Designing a nanobody against an EndoU domain

The target, an EndoU domain-containing protein from Gammaproteobacteria: MDPWGLFGCGPQAKQHILYGDSTGGGHMHPGMPGKTTFPVSWDAKKIISEVDDILNSPSTTWFAQKGNGGAFTKSGDVATWGAWEIRDGVQIRVVYQPGIGRVVTAFPDSGPIPTLSRAK

The starting nanobody: QVQLVESGGGLVQAGGSLRLSCAASGRTSSIDLAGWFRQAQGKEREFVATIDGSDDGTYYTNSVKGRFTISRDDATNTVYLQMNSLKPEDTAIYYCAALVIRYFGGGLYATLRYYWGQGTQVTVSS

Predicted complex (target, then binder):
Amino acid sequence: MDPWGLFGCGPQAKQHILYGDSTGGGHMHPGMPGKTTFPVSWDAKKIISEVDDILNSPSTTWFAQKGNGGAFTKSGDVATWGAWEIRDGVQIRVVYQPGIGRVVTAFPDSGPIPTLSRAK
Amino acid sequence: QVQLVESGGGLVQAGGSLRLSCAASGRTSSIDLAGWFRQAQGKEREFVATIDGSDDGTYYTNSVKGRFTISRDDATNTVYLQMNSLKPEDTAIYYCAALVIRYFGGGLYATLRYYWGQGTQVTVSS
């Protein structure tokens, strides 16, 4: 575990993930319109602890989403990485910017995990 | 695999300067990003500055822009944070961090690993 909170949700990420803001989000039940929601039994503390656990697990598999697989894009923008991990039966997508240590968002995503789509 | 040791902290009066150093050892060629984070008493850790290992791109949190400069000396595997025009609100424990990205699966996937120093105290008296 990282006791310093670098792999953890800050106040803006918590607001975004749980309640939403002008850029989107709002995934804690009952959720913002059109957003996937975490189970009703998951309170704010549970949601954030599961997201932080994904961030702090050394075995978490990340995929570059914006950029070529570094901390910054070639144009100098902060790169974005995604992870898909199952916690207590919920597949959670986490979006992270390692160049500045920022959690962008996290939400339940029931789509196929990219690694599981590869047979053989 | 990477060890980080900070130095250069101390007590300084407002308006003063300090230079923090972070010496890296171990598998330092694998470091993709180095940076500084800080944690004031009773507050959450916050991002201060980072420097990209591949092209020396630098990024700063807004409250330190124009006052702090991050730099790297590849010959000594050392990252510096030059802190000028210090203010009492800069008082914190400053931590050096290194990010290592390890690719697998033919480059489709990666693991992210951060390594941390022990921290160095910076105290700015008014």

The site includes a hydrophobic stretch near the target's N-terminus (W4, L6, F7), the loops around W62 and F72, and strand residues W81 and Y96. The binder reaches it with all three CDRs and part of its framework. Numbering is sequential along each chain, not by an antibody scheme. Every structure and outcome here is computed, not measured.

Trial 1. The binder's L33, in CDR1, rests against target A71, F72 and G99. Is the binder improved by L33R? Prediction: it appears not; binding worsens sharply. No reliable pose emerges. A long, charged side chain probably suits this nonpolar patch poorly.

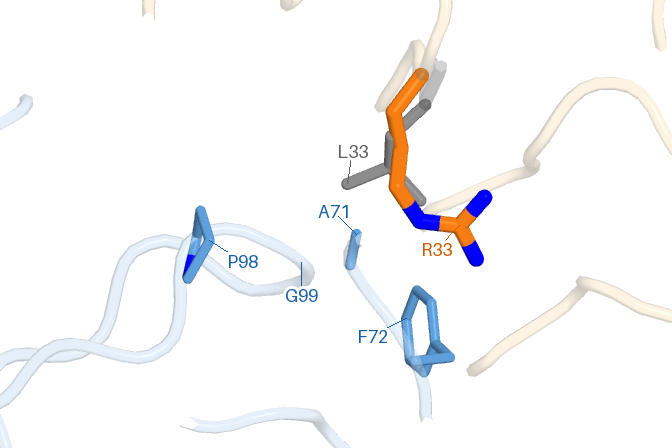
L33R beside target A71, F72 and G99, with the old side chain gray, the new one orange and target residues blue. Only one of the repeated predictions is pictured each time, with dashes for its possible hydrogen bonds; some don't hold up in repeat predictions, and the text doesn't count them.

Trial 2. In CDR3, I101 and Y103 both touch target W81, Y103 hydrogen-bonds to the backbone of target G69, and Y109 lies against target T61, F63 and T115. Is I101S/Y103L/Y109V better than the current lead, worse, or the same? Prediction: much worse. The complex cannot be modelled confidently. Shrinking these side chains together may remove too much packing, but none can be blamed individually.

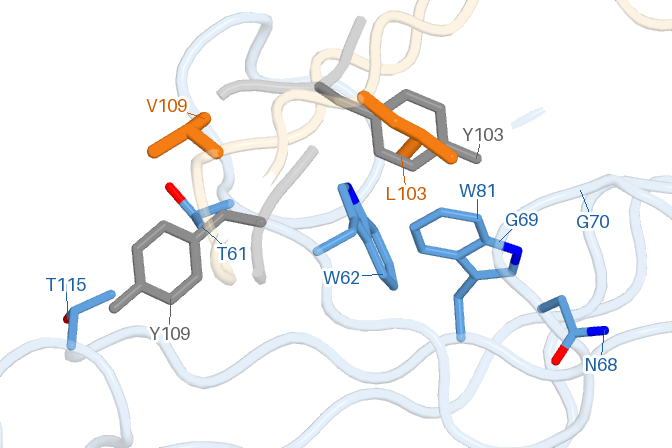
Y103L and Y109V, overlaid on the earlier pose, near target T61, G69, W81 and T115.

Trial 3. T50, in CDR2, hydrogen-bonds to the backbone of target G99. What verdict does T50K deserve? Prediction: strongly unfavourable; binding goes down. The binder finds no dependable placement. Lysine is much longer than threonine, and its charge is probably hard to accommodate so close to the target.

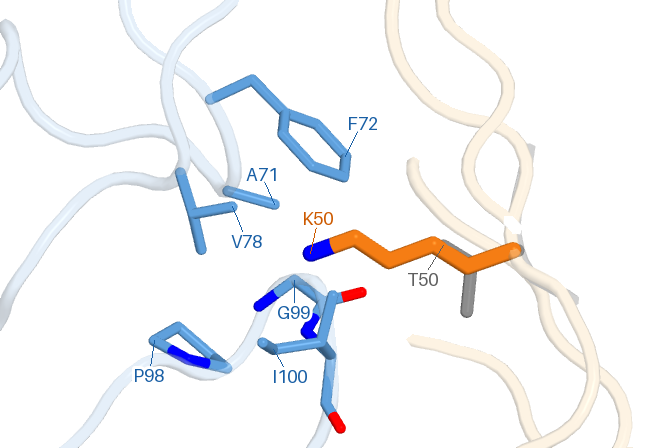
T50K, overlaid on the earlier pose, near target F72, G99 and I100.

Trial 4. Return to Y103, with its ring on target W81 and its bond to target G69. Does Y103S alone make a better binder than the current lead? Prediction: no, they are on par. Serine makes no lasting contact, while binder L108 gains a backbone hydrogen bond with target A64. Either the tyrosine contributes little or such adjustments compensate. The starting design remains the lead.

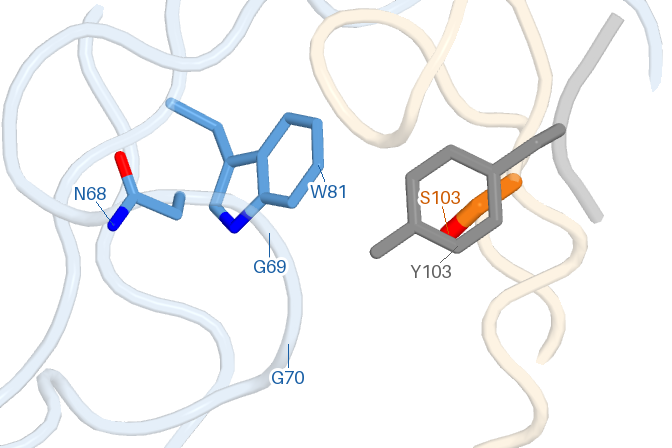
Y103S near target G69, G70 and W81.

Trial 5. Y114, in CDR3, touches target L6, F7 and Y96, and hydrogen-bonds to Y96 and the backbone of target P98. In which direction does Y114H push binding? Prediction: upward. Histidine keeps only the F7 contact and the bond to Y96, but the pose shifts. Binder F37 now meets target G101, binder R45 bonds to that residue's backbone, and binder Y59 reaches target V78. The smaller ring may let the framework settle more favourably. Y114H is carried forward.

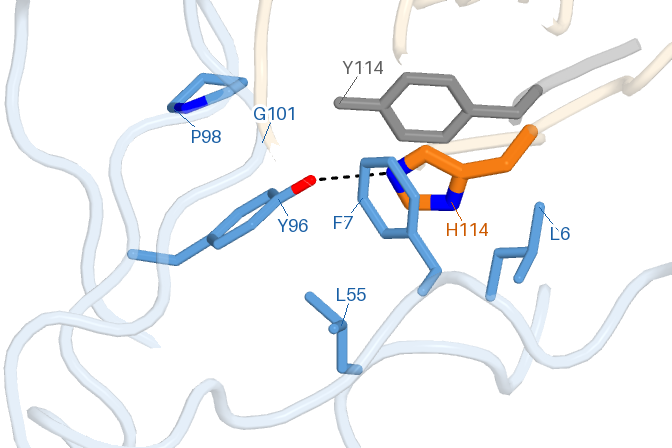
Y114H among target L6, F7, Y96 and P98.

Trial 6. T50 bonds to target G99, Y59 in CDR2 lies against target F72, V78 and I100, and H114 engages target F7 and Y96. Does T50M/Y59W/H114W improve the binder? Prediction: it appears not; binding is far weaker. The larger side chains all find contacts, M50 with target F72, W59 with target G76 and D77, and W114 with target P98. Yet the G99 bond disappears, and binder F37 and Y95 lose target F7 and L6. The combined bulk may displace the framework.

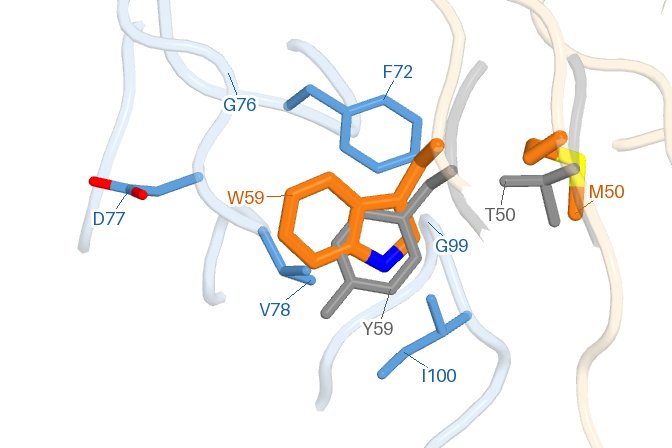
T50M and Y59W near target F72, G76, D77, V78 and G99.

Trial 7. In the shifted pose, L33 touches target A71 and G99. Does L33R now leave the binder better, worse, or the same? Prediction: much worse. Arginine reaches target A71 and F72, but binder T50 and R45 lose hydrogen bonds to the target backbone, and binder F37 leaves target F7. Both results at this position suggest that arginine unsettles the surrounding interface.

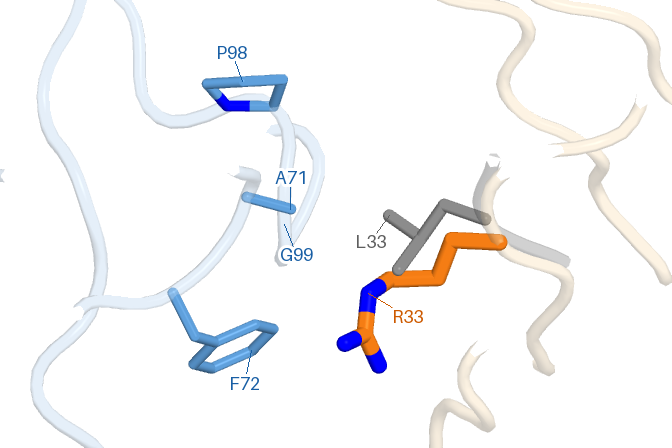
L33R near target A71, F72, P98 and G99.

Trial 8. R113, in CDR3, leans on target P58. What is the verdict on R113M? Prediction: neutral; binding is flat. Methionine makes the same contact, suggesting that a long aliphatic chain suffices and the charge matters little. The lead keeps R113.

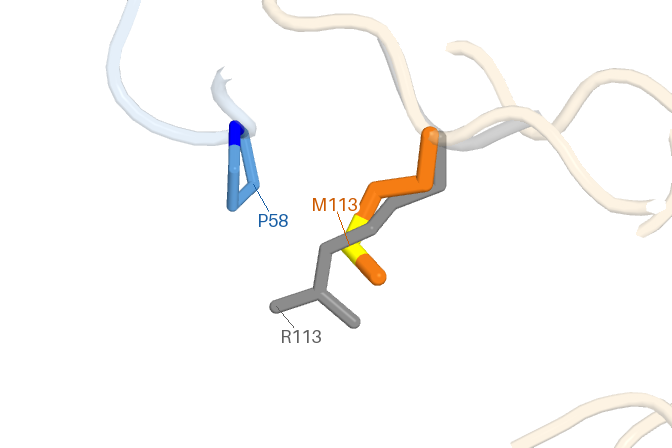
R113M beside target P58.

Trial 9. Y59 covers target F72, V78 and I100. In CDR3, G106 has no stable partner, while L112 nestles among target W62, W81 and Y96. Is Y59N/G106R/L112A a better binder than the current lead? Prediction: no, it is a far poorer one. N59 retains only F72, A112 only W81, and R106 finds no lasting contact. Lost hydrophobic packing is the likely cause, though this trial cannot say at which position.

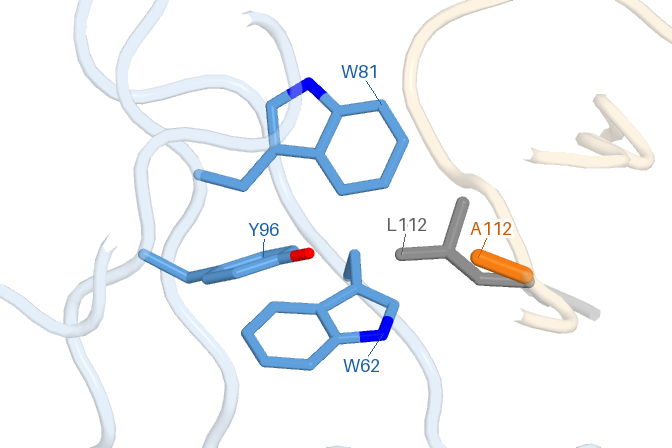
L112A beside target W62, W81 and Y96.

Trial 10. F104, in CDR3, only grazes target T61. Which way does F104L move binding? Prediction: nowhere; it stays about level. Leucine makes no persistent contact, and binder R45 loses its bonds to target L6 and G101 without evident cost. Position 104 seems peripheral, and the lead is unchanged.

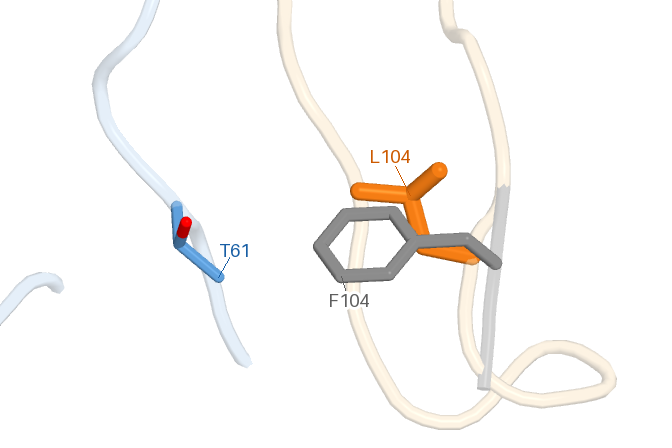
F104L near target T61.

Trial 11. L108, in CDR3, lightly brushes target W62, F63 and A64. Is the binder improved by L108W? Prediction: it appears so. Tryptophan lies against target F63 and L116, and its backbone hydrogen-bonds with those of target A64 and Q65. The broad ring probably fills underused hydrophobic surface and steadies the pairing of the two backbones. L108W joins Y114H in the current lead.

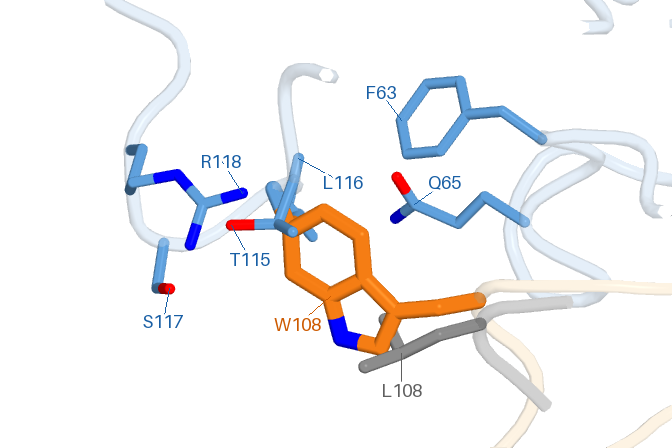
L108W near target F63, Q65 and L116.

Trial 12. Y59 now touches target F72 and G76, W108 holds the contacts just described, and L112 sits among target W62, W81 and Y96. Is Y59W/W108Y/L112Y better, worse, or the same? Prediction: much worse. W59 loses G76, and Y108 loses target F63 and the bond with target Q65. Y112 adds target P98 but may crowd its aromatic neighbours. The separate effects cannot be untangled.

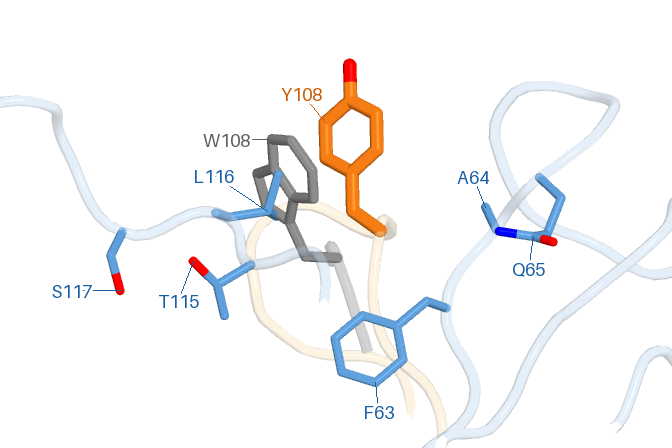
W108Y near target F63, A64, Q65 and L116.

Trial 13. Y59 and L112 sit as before, and Y103 touches target K66 and W81. What verdict goes to Y59W/Y103L/L112Y? Prediction: strongly unfavourable; binding falls. No trustworthy complex forms. Since position 103 tolerated serine, suspicion falls on the enlargements at 59 and 112, shared with the previous trial, though neither is tested alone.

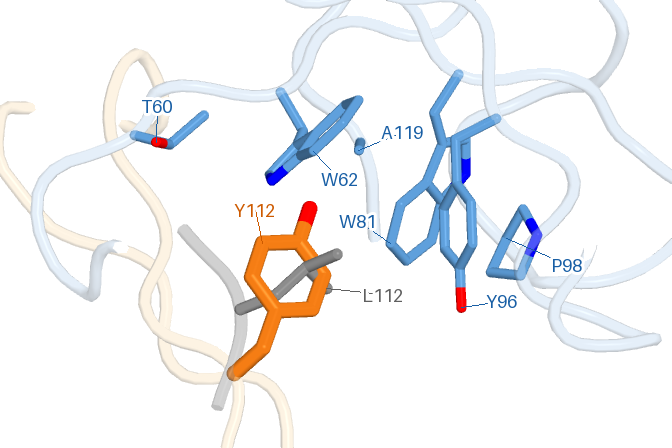
L112Y among target W62, W81, Y96 and P98.

Trial 14. Consider Y59 by itself, spanning target F72 and G76. Does Y59N give a better binder than the current lead? Prediction: no, a far poorer one. Asparagine touches only F72, and binder T50 loses its own contact with that ring. Tyrosine probably supplies a flat surface that a short amide cannot replace. This substitution could also account for the drop in trial 9.

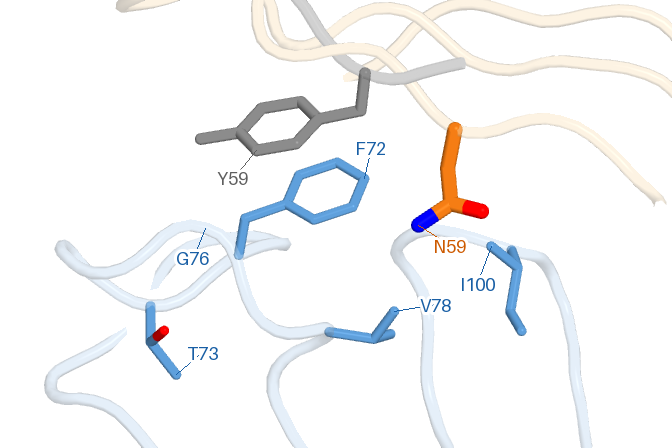
Y59N near target F72, G76 and V78.

Trial 15. G106 lacks a stable partner, T111 in CDR3 skims target P58 through T60 and W62, and L112 contacts target W62, W81 and Y96. In which direction does G106R/T111N/L112I push binding? Prediction: upward. N111 hydrogen-bonds to the backbone of target T60, I112 keeps the same aromatic neighbours, and R106 makes no lasting contact. Binder F37 and L99 also pick up target G101 and F7. The new bond and a subtly different hydrophobic fit are plausible causes, but no substitution is isolated. All three are carried forward.

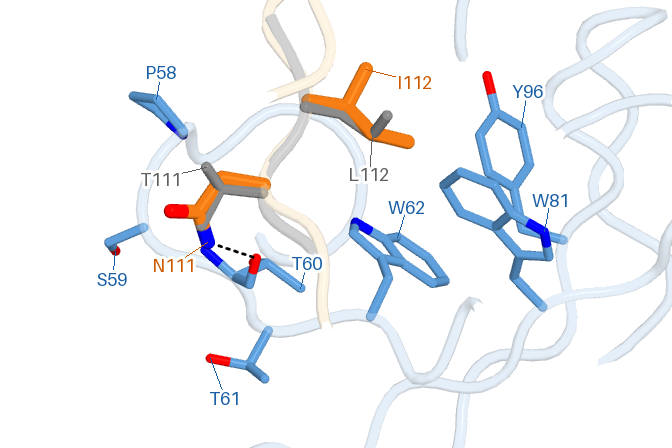
T111N and L112I near target T60, W62, W81 and Y96.

The best design overall carries G106R/L108W/T111N/L112I/Y114H. Its interface is modelled with confidence, and it is predicted to bind far better than the starting nanobody.

Its sequence: QVQLVESGGGLVQAGGSLRLSCAASGRTSSIDLAGWFRQAQGKEREFVATIDGSDDGTYYTNSVKGRFTISRDDATNTVYLQMNSLKPEDTAIYYCAALVIRYFGRGWYANIRHYWGQGTQVTVSS

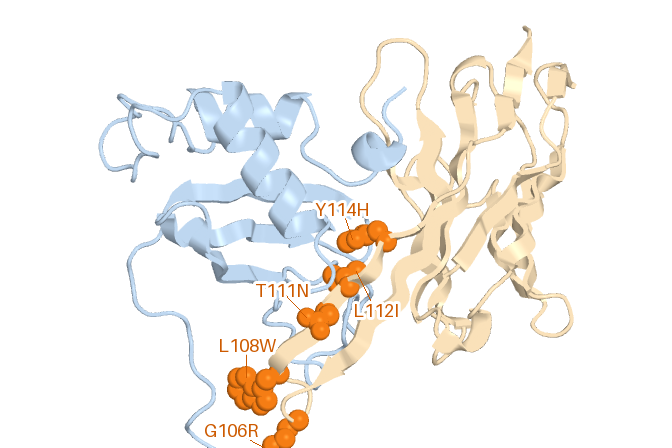
The final complex, with the target pale blue, the binder pale orange and side chains that differ from the start as orange spheres.

What, then, does this target want? The predictions favour a largely hydrophobic interface edged by backbone hydrogen bonds. Binder F37, Y95 and W116 cover the target's N-terminal patch around L6 and F7, while CDR3 runs along target T60 to A64. Single substitutions support histidine at binder position 114, bonded to target Y96, tryptophan at 108, and tyrosine at 59 against target F72. The final combination is consistent with a hydrogen-bonding side chain at 111 and a medium aliphatic one at 112, among the target's aromatics.

Binder positions 103, 104 and 113 appear tolerant of the single changes tried. The predictions argue against long, positively charged side chains at 33 and 50 and against asparagine at 59. Less certainly, because the evidence comes from combinations, they discourage tryptophan at 59, alanine or tyrosine at 112, and trimming several CDR3 contacts at once.